# Shaping a nanobody against RNA polymerase subunit delta

The target was the delta subunit of DNA-directed RNA polymerase from Mycoplasmatota, or possibly one domain of it. The binder was a 117-residue nanobody.

Target sequence: MKTMVDVAIEYLNSHGQDNFENIFTAVKKEFQEKWQNEAKKNNLTMEEILVKKTGEFYKLLTVYAKFTHLGNNEWDLSYIEK

Starting nanobody: QVQLQESGGGLVQPGGSLRLSCAASGSISSIVIMGWYRQAPGKQREPVAISHFPYFITYAEPVKGRFTISRDNAQNKVYLQMNSLKPEDTAVYYCWLYRLDSDEFSWGQGTQVTVSS

Folding the sequences together gives this model.
Amino acid sequence: MKTMVDVAIEYLNSHGQDNFENIFTAVKKEFQEKWQNEAKKNNLTMEEILVKKTGEFYKLLTVYAKFTHLGNNEWDLSYIEK
Amino acid sequence: QVQLQESGGGLVQPGGSLRLSCAASGSISSIVIMGWYRQAPGKQREPVAISHFPYFITYAEPVKGRFTISRDNAQNKVYLQMNSLKPEDTAVYYCWLYRLDSDEFSWGQGTQVTVSS
């Protein structure tokens, strides 16, 4: 199954560098039904689950070497040849 | 444990402005998302404005262009500037934050905003 990281990589490969909000929008579209079900199961509103997922996704962007923050909230894939 | 204190609510006429403040105190040691919710009598609480980290902001559609969220990370404060207020904006406004490391929300006690002629 695809992860949030997989979706972000696919997005950046096809769109080039972008801001966090646009990248996360692609992630939301992929997981919307799964997250709606998770919200219901945990008695959370959709907004609350989205806040949690936004924080989680941002952490993933900052810890994975595959992503580079270009400044001004712009992100792209890191290019590592080796 | 984090404590939240809201201020700045009150009674205002339609078209007026208010500025809400929220101060966070206590142990803040992780990535923190802060924002404002509101709840009108008999309605479900709804998001108003969210200041995500990194510096990216979302607004609910009814308030876009009229409300502005800002934050002071040095003082751990978040603000909501509310312009062009309408009777539909009448609600209790809650400051909240989310701490990623604990996976927990914290809520303030709320501040009443009433827009009435």

The site was mostly helical, comprising target F20, E21, F24 and residues between E47 and K59, with H69 and W75 on strands and N73 in a loop. Numbering runs sequentially along each chain, without an antibody scheme.

All structures and outcomes here were computed, not measured. Each mutant was compared with its parent, the best design up to that point.

## 1. F53M, Y55S and I57M

These swaps lay in the binder's CDR2, where the old contacts were unknown because the starting design had no reliable pose. According to the prediction, the mutant bound no differently from the parent, which was retained.

Binder M53 rested against target F20 and Y58, binder S55 grazed target N73, and binder M57 made no lasting contact. Methionine suits aromatic neighbours, but these contacts brought no evident gain.

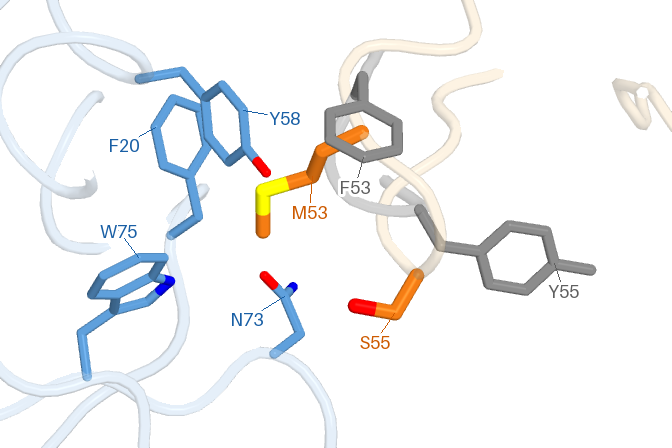
F53M and Y55S with target F20, Y58, N73 and W75, showing old side chains in gray, new ones in orange and target residues in blue. These views use one predicted model apiece and draw its polar contacts as dashes; some don't hold up in repeat predictions, and the text doesn't count them.

## 2. F53S, T58S and Y98H

Binder F53 and T58 in CDR2 and Y98 in CDR3 likewise had no established partners. Relative to the parent, predicted affinity was lowered, and the swaps were dropped.

The mutant could not be placed reliably either. Losing hydrophobic surface may have hurt, but no contacts were available to support that idea.

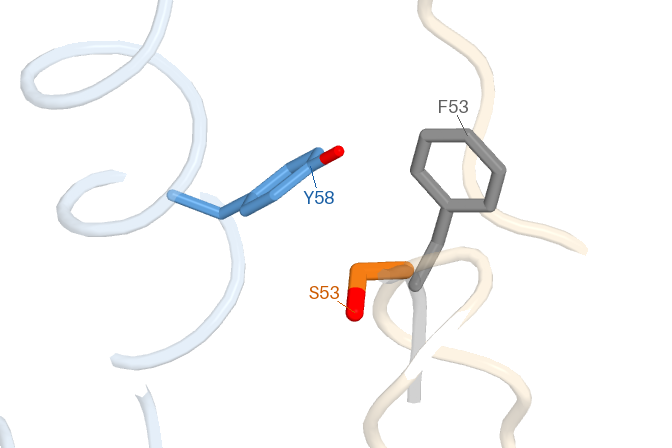
F53S with target Y58.

## 3. F56W

This swap enlarged a CDR2 aromatic whose contacts were still unknown. With F56W included, the binder was expected to track the parent closely, so the parent stayed.

The pose remained uncertain, suggesting that a larger ring alone could not anchor the nanobody.

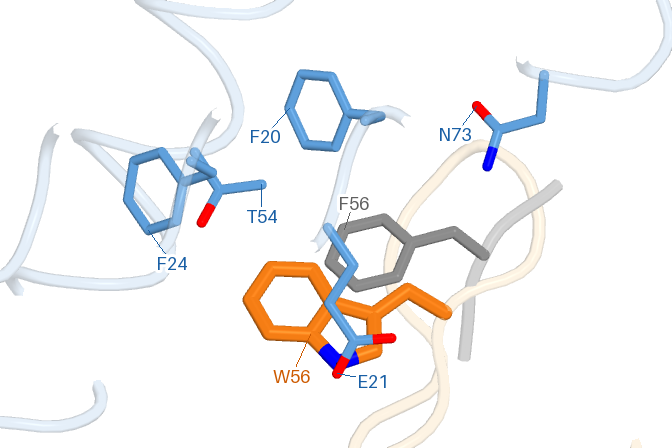
F56W with target F20, E21, F24, T54 and N73.

## 4. P54E

Binder P54, another CDR2 residue without known partners, became glutamate. The predicted affinity conferred by P54E exceeded the parent's, and this mutant became the new parent.

A pose now emerged, yet binder E54 held no consistent target contact. Removing proline's backbone constraint may have let the loop settle, although the contacts themselves did not explain the gain.

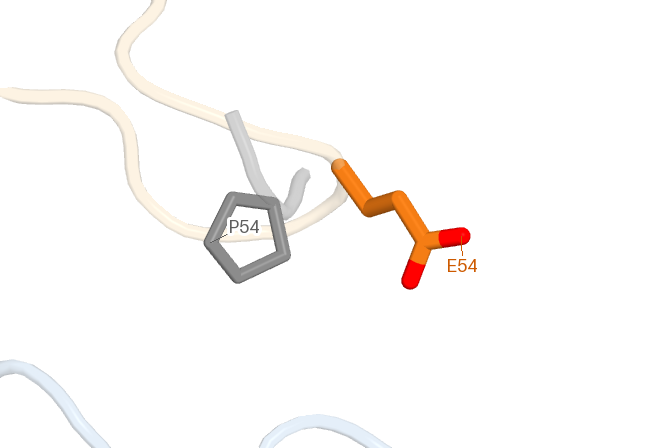
P54E, with the old binder laid onto the new pose and no target residue close enough to draw.

## 5. H52G, F56R and L100V

In CDR2, binder H52 had touched target T54, and binder F56 had lain against target F20, E21 and T54. Binder L100 in CDR3 had met target G55 and K59. Modelled binding deteriorated, and the parent was kept.

The pose became unreliable. Deleting the histidine side chain or putting a charge in place of the phenyl ring could each have disrupted packing.

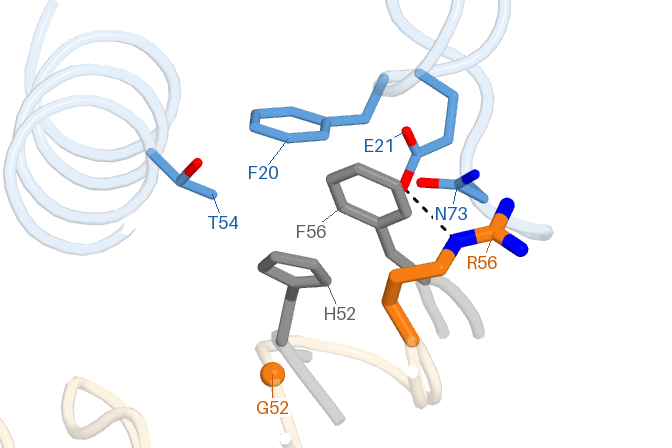
F56R and H52G with target F20, E21, T54 and N73.

## 6. L100V

Here the only swap shortened binder L100, the neighbour of target G55 and K59. The mutant was predicted to bind about as well as the parent and was not adopted.

Binder V100 kept target G55 but released K59, which instead packed against binder I31 and formed a salt bridge with binder D101. These changes may have balanced out. The result also pointed toward the CDR2 swaps as the trouble in mutant 5.

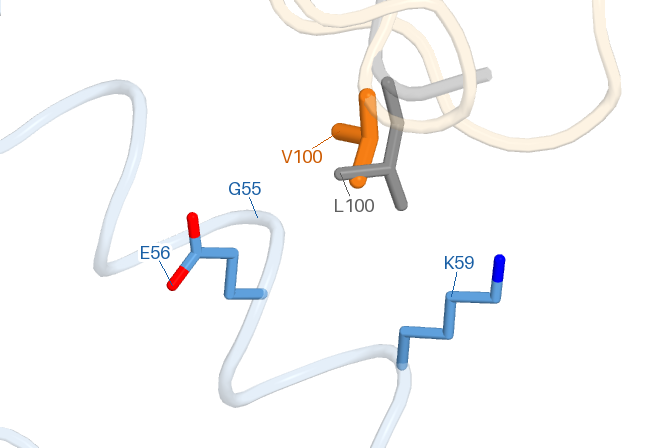
L100V with target G55, E56 and K59.

## 7. Y55G, F56W and L100V

Binder Y55 had lacked a stable partner, binder F56 had touched target F20, E21 and T54, and binder L100 had touched target G55 and K59. Predicted affinity was raised, and all three swaps entered the parent.

Binder W56 packed against target F20, E21 and F24 and hydrogen-bonded to E21. Tryptophan offers a broad ring and an NH donor, a good match for aromatics beside a carboxylate. Binder G55 made no stable contact, binder V100 touched target G55, and the salt bridge from binder D101 to target K59 reappeared. Since F56W and L100V had each been neutral alone, the gain may have needed the glycine's flexibility or the combination, including the earlier P54E.

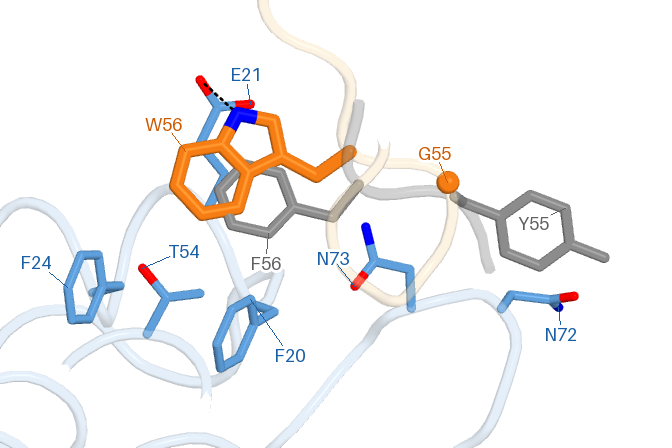
F56W and Y55G with target F20, E21, F24, T54 and N73.

## 8. E54Q

In this parent, binder E54 packed against target F20, Y58, H69 and N73, hydrogen-bonding to Y58 and H69. With glutamine there, the binder was expected to underperform the parent, so glutamate stayed.

Binder Q54 touched target Y58 and N73 and hydrogen-bonded to H69 and W75, but lost the bond to Y58 and the packing on F20. Because the side chains are similar in size, the charged carboxylate was probably the better hydrogen-bond acceptor here.

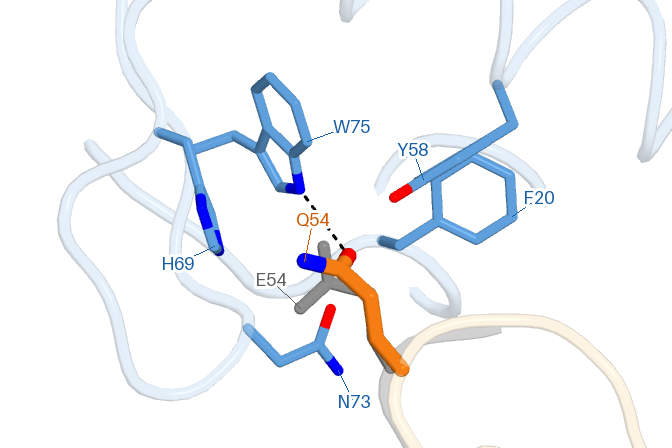
E54Q with target F20, Y58, H69, N73 and W75.

## 9. I33L, Y98R and V100T

Binder I33 in CDR1 had rested on target V51 and T54, binder Y98 on target V51 and K52, and binder V100 on target G55. Predicted affinity trailed the parent's by a wide margin, and the swaps were discarded.

No dependable pose remained. Arginine may have been repelled by target K52, while the other swaps altered shape and polarity along the same helix. Their effects could not be separated.

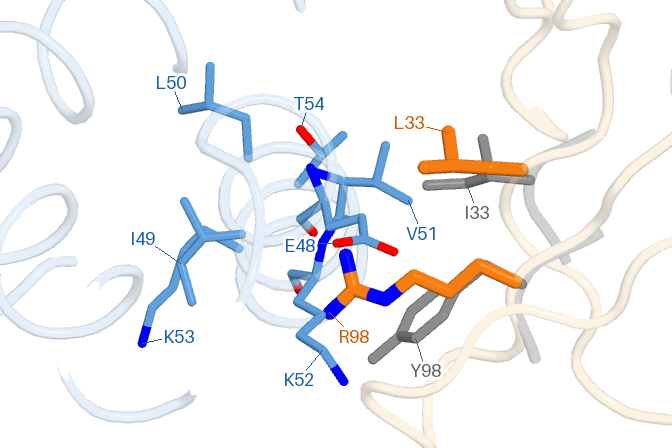
Y98R and I33L, laid onto the earlier design's pose, with target residues E48 through T54.

## 10. I33Y and Y98I

Binder I33 and Y98 had shared target V51, also reaching target T54 and K52 respectively. Modelled binding deteriorated sharply, leaving the parent in place.

Again the pose was uncertain. Exchanging these residues preserved overall composition, so the fit probably depended on where the compact side chain and the ring sat.

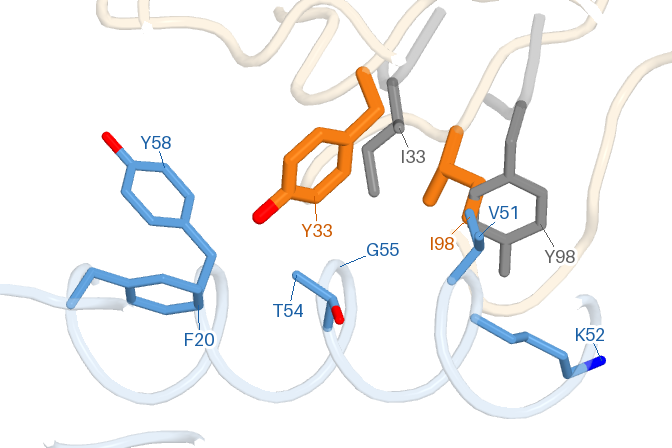
I33Y and Y98I with target V51, K52, T54, G55 and Y58.

## 11. E54N

Asparagine replaced binder E54, which had hydrogen-bonded to target Y58 and H69 and also touched F20 and N73. According to the prediction, the mutant bound worse, and the parent stood.

Binder N54 touched only target N73. Binder W56 gained target T54, but binder F53 left target G55, and binder D101 lost its salt bridge to target K59. Together with E54Q, this suggested that the position needed glutamate's charge and perhaps its reach.

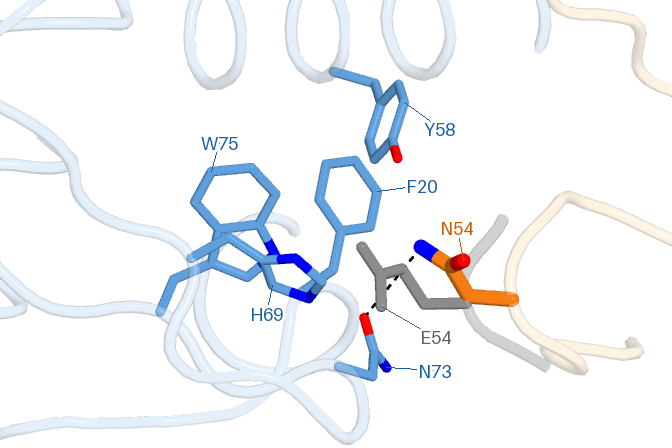
E54N with target F20, Y58, H69, N73 and W75.

## 12. I31L and Y98S

Binder I31 in CDR1 had only brushed target Y58, while binder Y98 had covered target V51 and K52. Predicted affinity was lowered, and the pair was set aside.

Binder L31 packed against target Y58, and binder S98 hydrogen-bonded to target K52, as did binder S102 through a backbone bond. However, binder F53 left target F20, and binder D101 and D103 lost their salt bridges to target K59 and K52. The new hydrogen bonds probably could not replace those interactions and the tyrosine's packing.

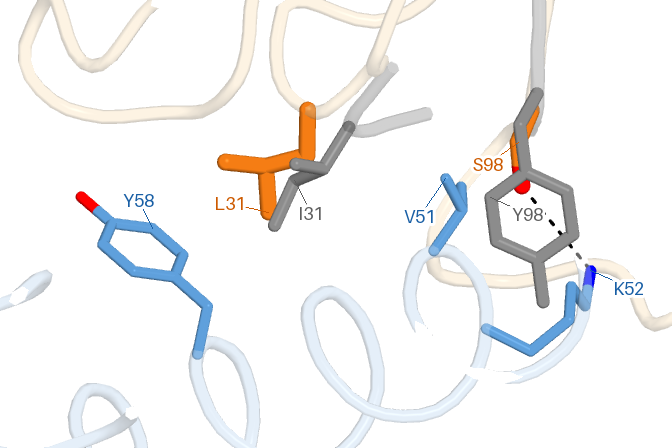
Y98S and I31L with target V51, K52 and Y58.

## 13. W96I, D101E and D103N

In CDR3, binder W96 had packed against target V51, while binder D101 and D103 had formed salt bridges with target K59 and K52. With these swaps, the binder was expected to fall far short of the parent, which was retained.

Binder I96 lost steady contact, E101 scarcely met target K59, and N103 offered target K52 only a hydrogen bond. Binder I50 also left target E47. Lost packing and charge pairing probably both mattered, and keeping a negative charge at binder position 101 did not preserve its bridge.

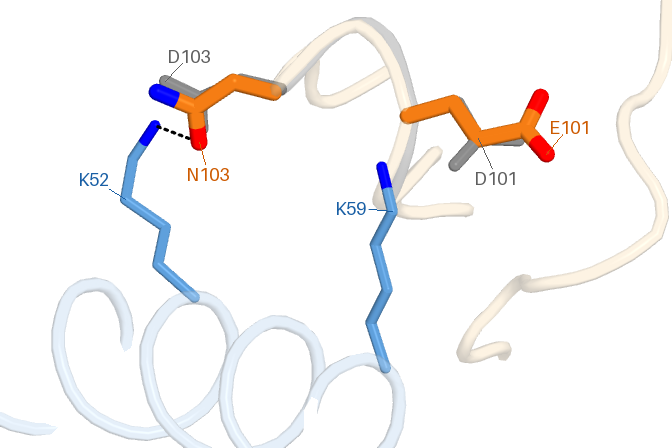
D103N and D101E with target K52 and K59.

## 14. I31L and S102A

Binder I31 had skimmed target Y58, and binder S102 in CDR3 had no persistent partner. The predicted affinity conferred by this pair exceeded the parent's, and both swaps were carried forward.

Binder L31 packed against target Y58 and K59, while binder A102 made no stable contact. Leucine's branching, farther from the backbone, may have improved the fit, although an indirect contribution from alanine remained possible. This made Y98S the likelier liability in mutant 12.

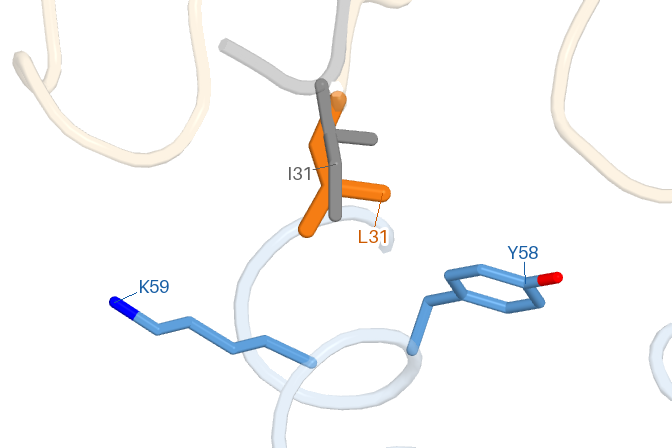
I31L with target Y58 and K59.

## 15. I33L, V100I and D101G

Binder I33 had contacted target V51 and T54, binder V100 had contacted target G55 and K59, and binder D101 had paired with that lysine. Modelled binding deteriorated greatly, so the parent was unchanged.

Binder L33 only grazed target V51 and G55, binder I100 kept just target G55, and binder G101 could form no salt bridge. Binder L31, F53 and W56 lost target K59, G55 and F24 respectively. New contacts, from binder E54 to the target N73 backbone and binder W56 to target T54, apparently could not offset this widespread loosening.

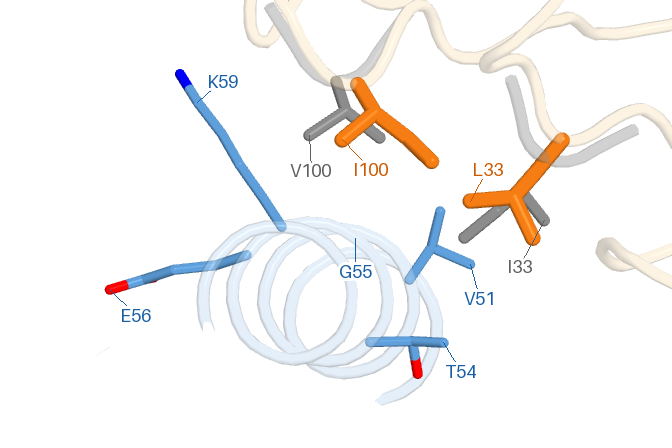
V100I and I33L with target V51, T54, G55, E56 and K59.

## 16. V32N

Binder V32 in CDR1 had made no regular contact with the target. The mutant was predicted to bind much like the parent and was not taken forward.

Binder N32 also stayed out of the interface, which probably explained why added polarity mattered little.

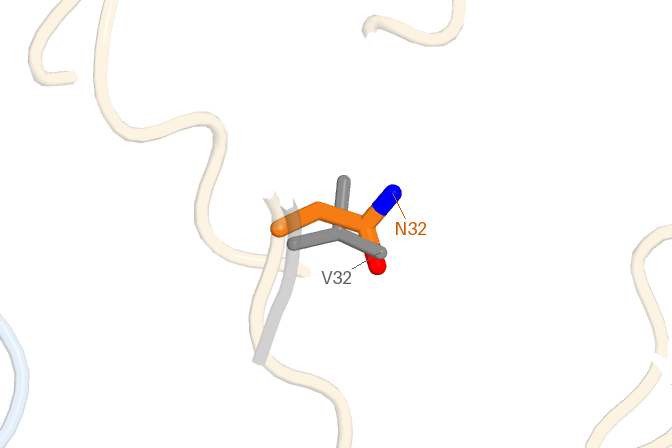
V32N, with no target residue close enough to draw.

## 17. E54R, D101Q and F105L

Binder E54 had hydrogen-bonded to target Y58 and H69, and binder D101 had paired with target K59. Binder F105 in CDR3 had lain across target E48, V51 and K52. Predicted affinity was lowered drastically, and the swaps were abandoned.

The mutant had no trustworthy pose. Charge reversal at binder position 54 was a plausible cause, given the earlier amide swaps, but another acid and an aromatic ring were removed too.

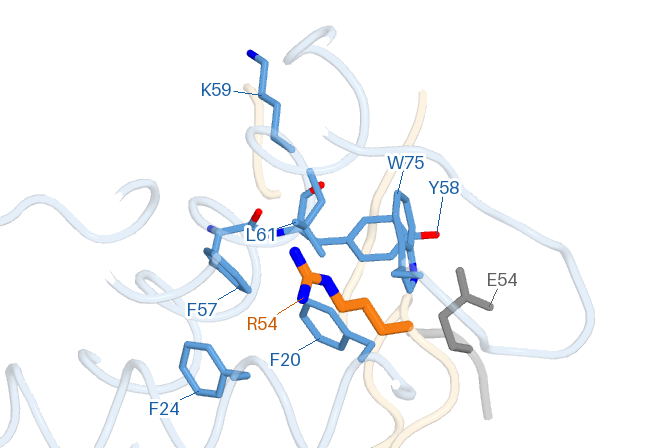
E54R, laid onto the earlier design's pose, with target F20, F24, Y58, K59 and W75.

## 18. I50L and V100L

Binder I50 in CDR2 had lightly touched target V51, and binder V100 had packed against target G55 and K59. With both leucines included, the binder was expected to underperform the parent severely, and neither was kept.

The swapped residues kept their partners, but binder L31 and D101 lost target K59, and binder F53 lost target F20. Leucine at binder position 100 may have crowded the lysine, consistent with mutant 6. That earlier comparison was neutral, however, so I50L or the changed background may account for the size of the loss.

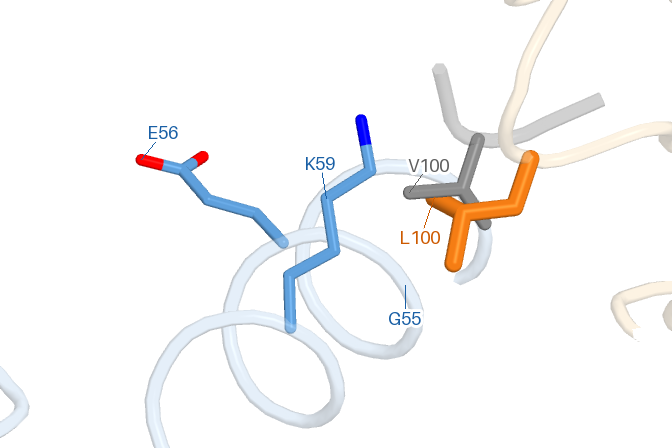
V100L with target G55, E56 and K59.

## What this target wants from a binder

The best design was mutant 14, carrying I31L, P54E, Y55G, F56W, L100V and S102A. It was predicted to bind far better than the start, with a confidently modelled interface.

Final nanobody: QVQLQESGGGLVQPGGSLRLSCAASGSISSLVIMGWYRQAPGKQREPVAISHFEGWITYAEPVKGRFTISRDNAQNKVYLQMNSLKPEDTAVYYCWLYRVDADEFSWGQGTQVTVSS

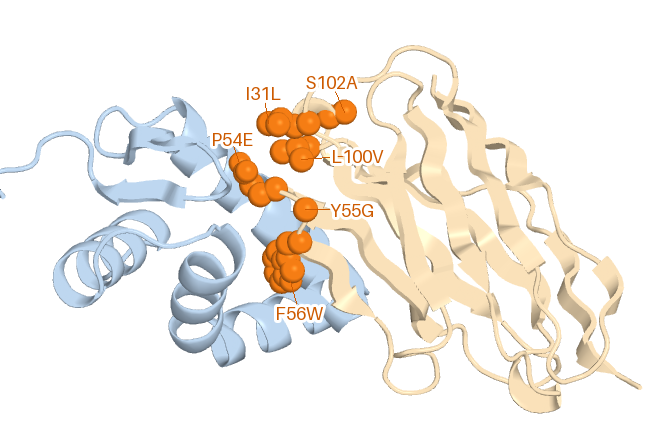
The whole final complex, with the target in pale blue, the binder in pale orange and side chains that differ from the start as orange spheres.

The predictions favored nonpolar packing along the target's helical face. Binder I33, W96, Y98 and F105 surrounded target V51, while binder L31 met target Y58 and K59, and compact binder V100 met target G55 and K59. Binder F53 spanned target F20, T54, G55 and Y58, and framework P47 touched target E47. Tryptophan at binder position 56 suited target F20, E21 and F24.

They also favored precisely placed acids: binder E54 for target Y58 and H69, binder D101 for target K59, and binder D103 for target K52. Glutamate at position 54 had the clearest support, because single swaps tested it.

The predictions argued against amides at binder position 54 and, less directly because swaps came in groups, against altering I33, shrinking the interface aromatics, placing arginine at 54, 56 or 98, or disturbing the aspartate salt bridges.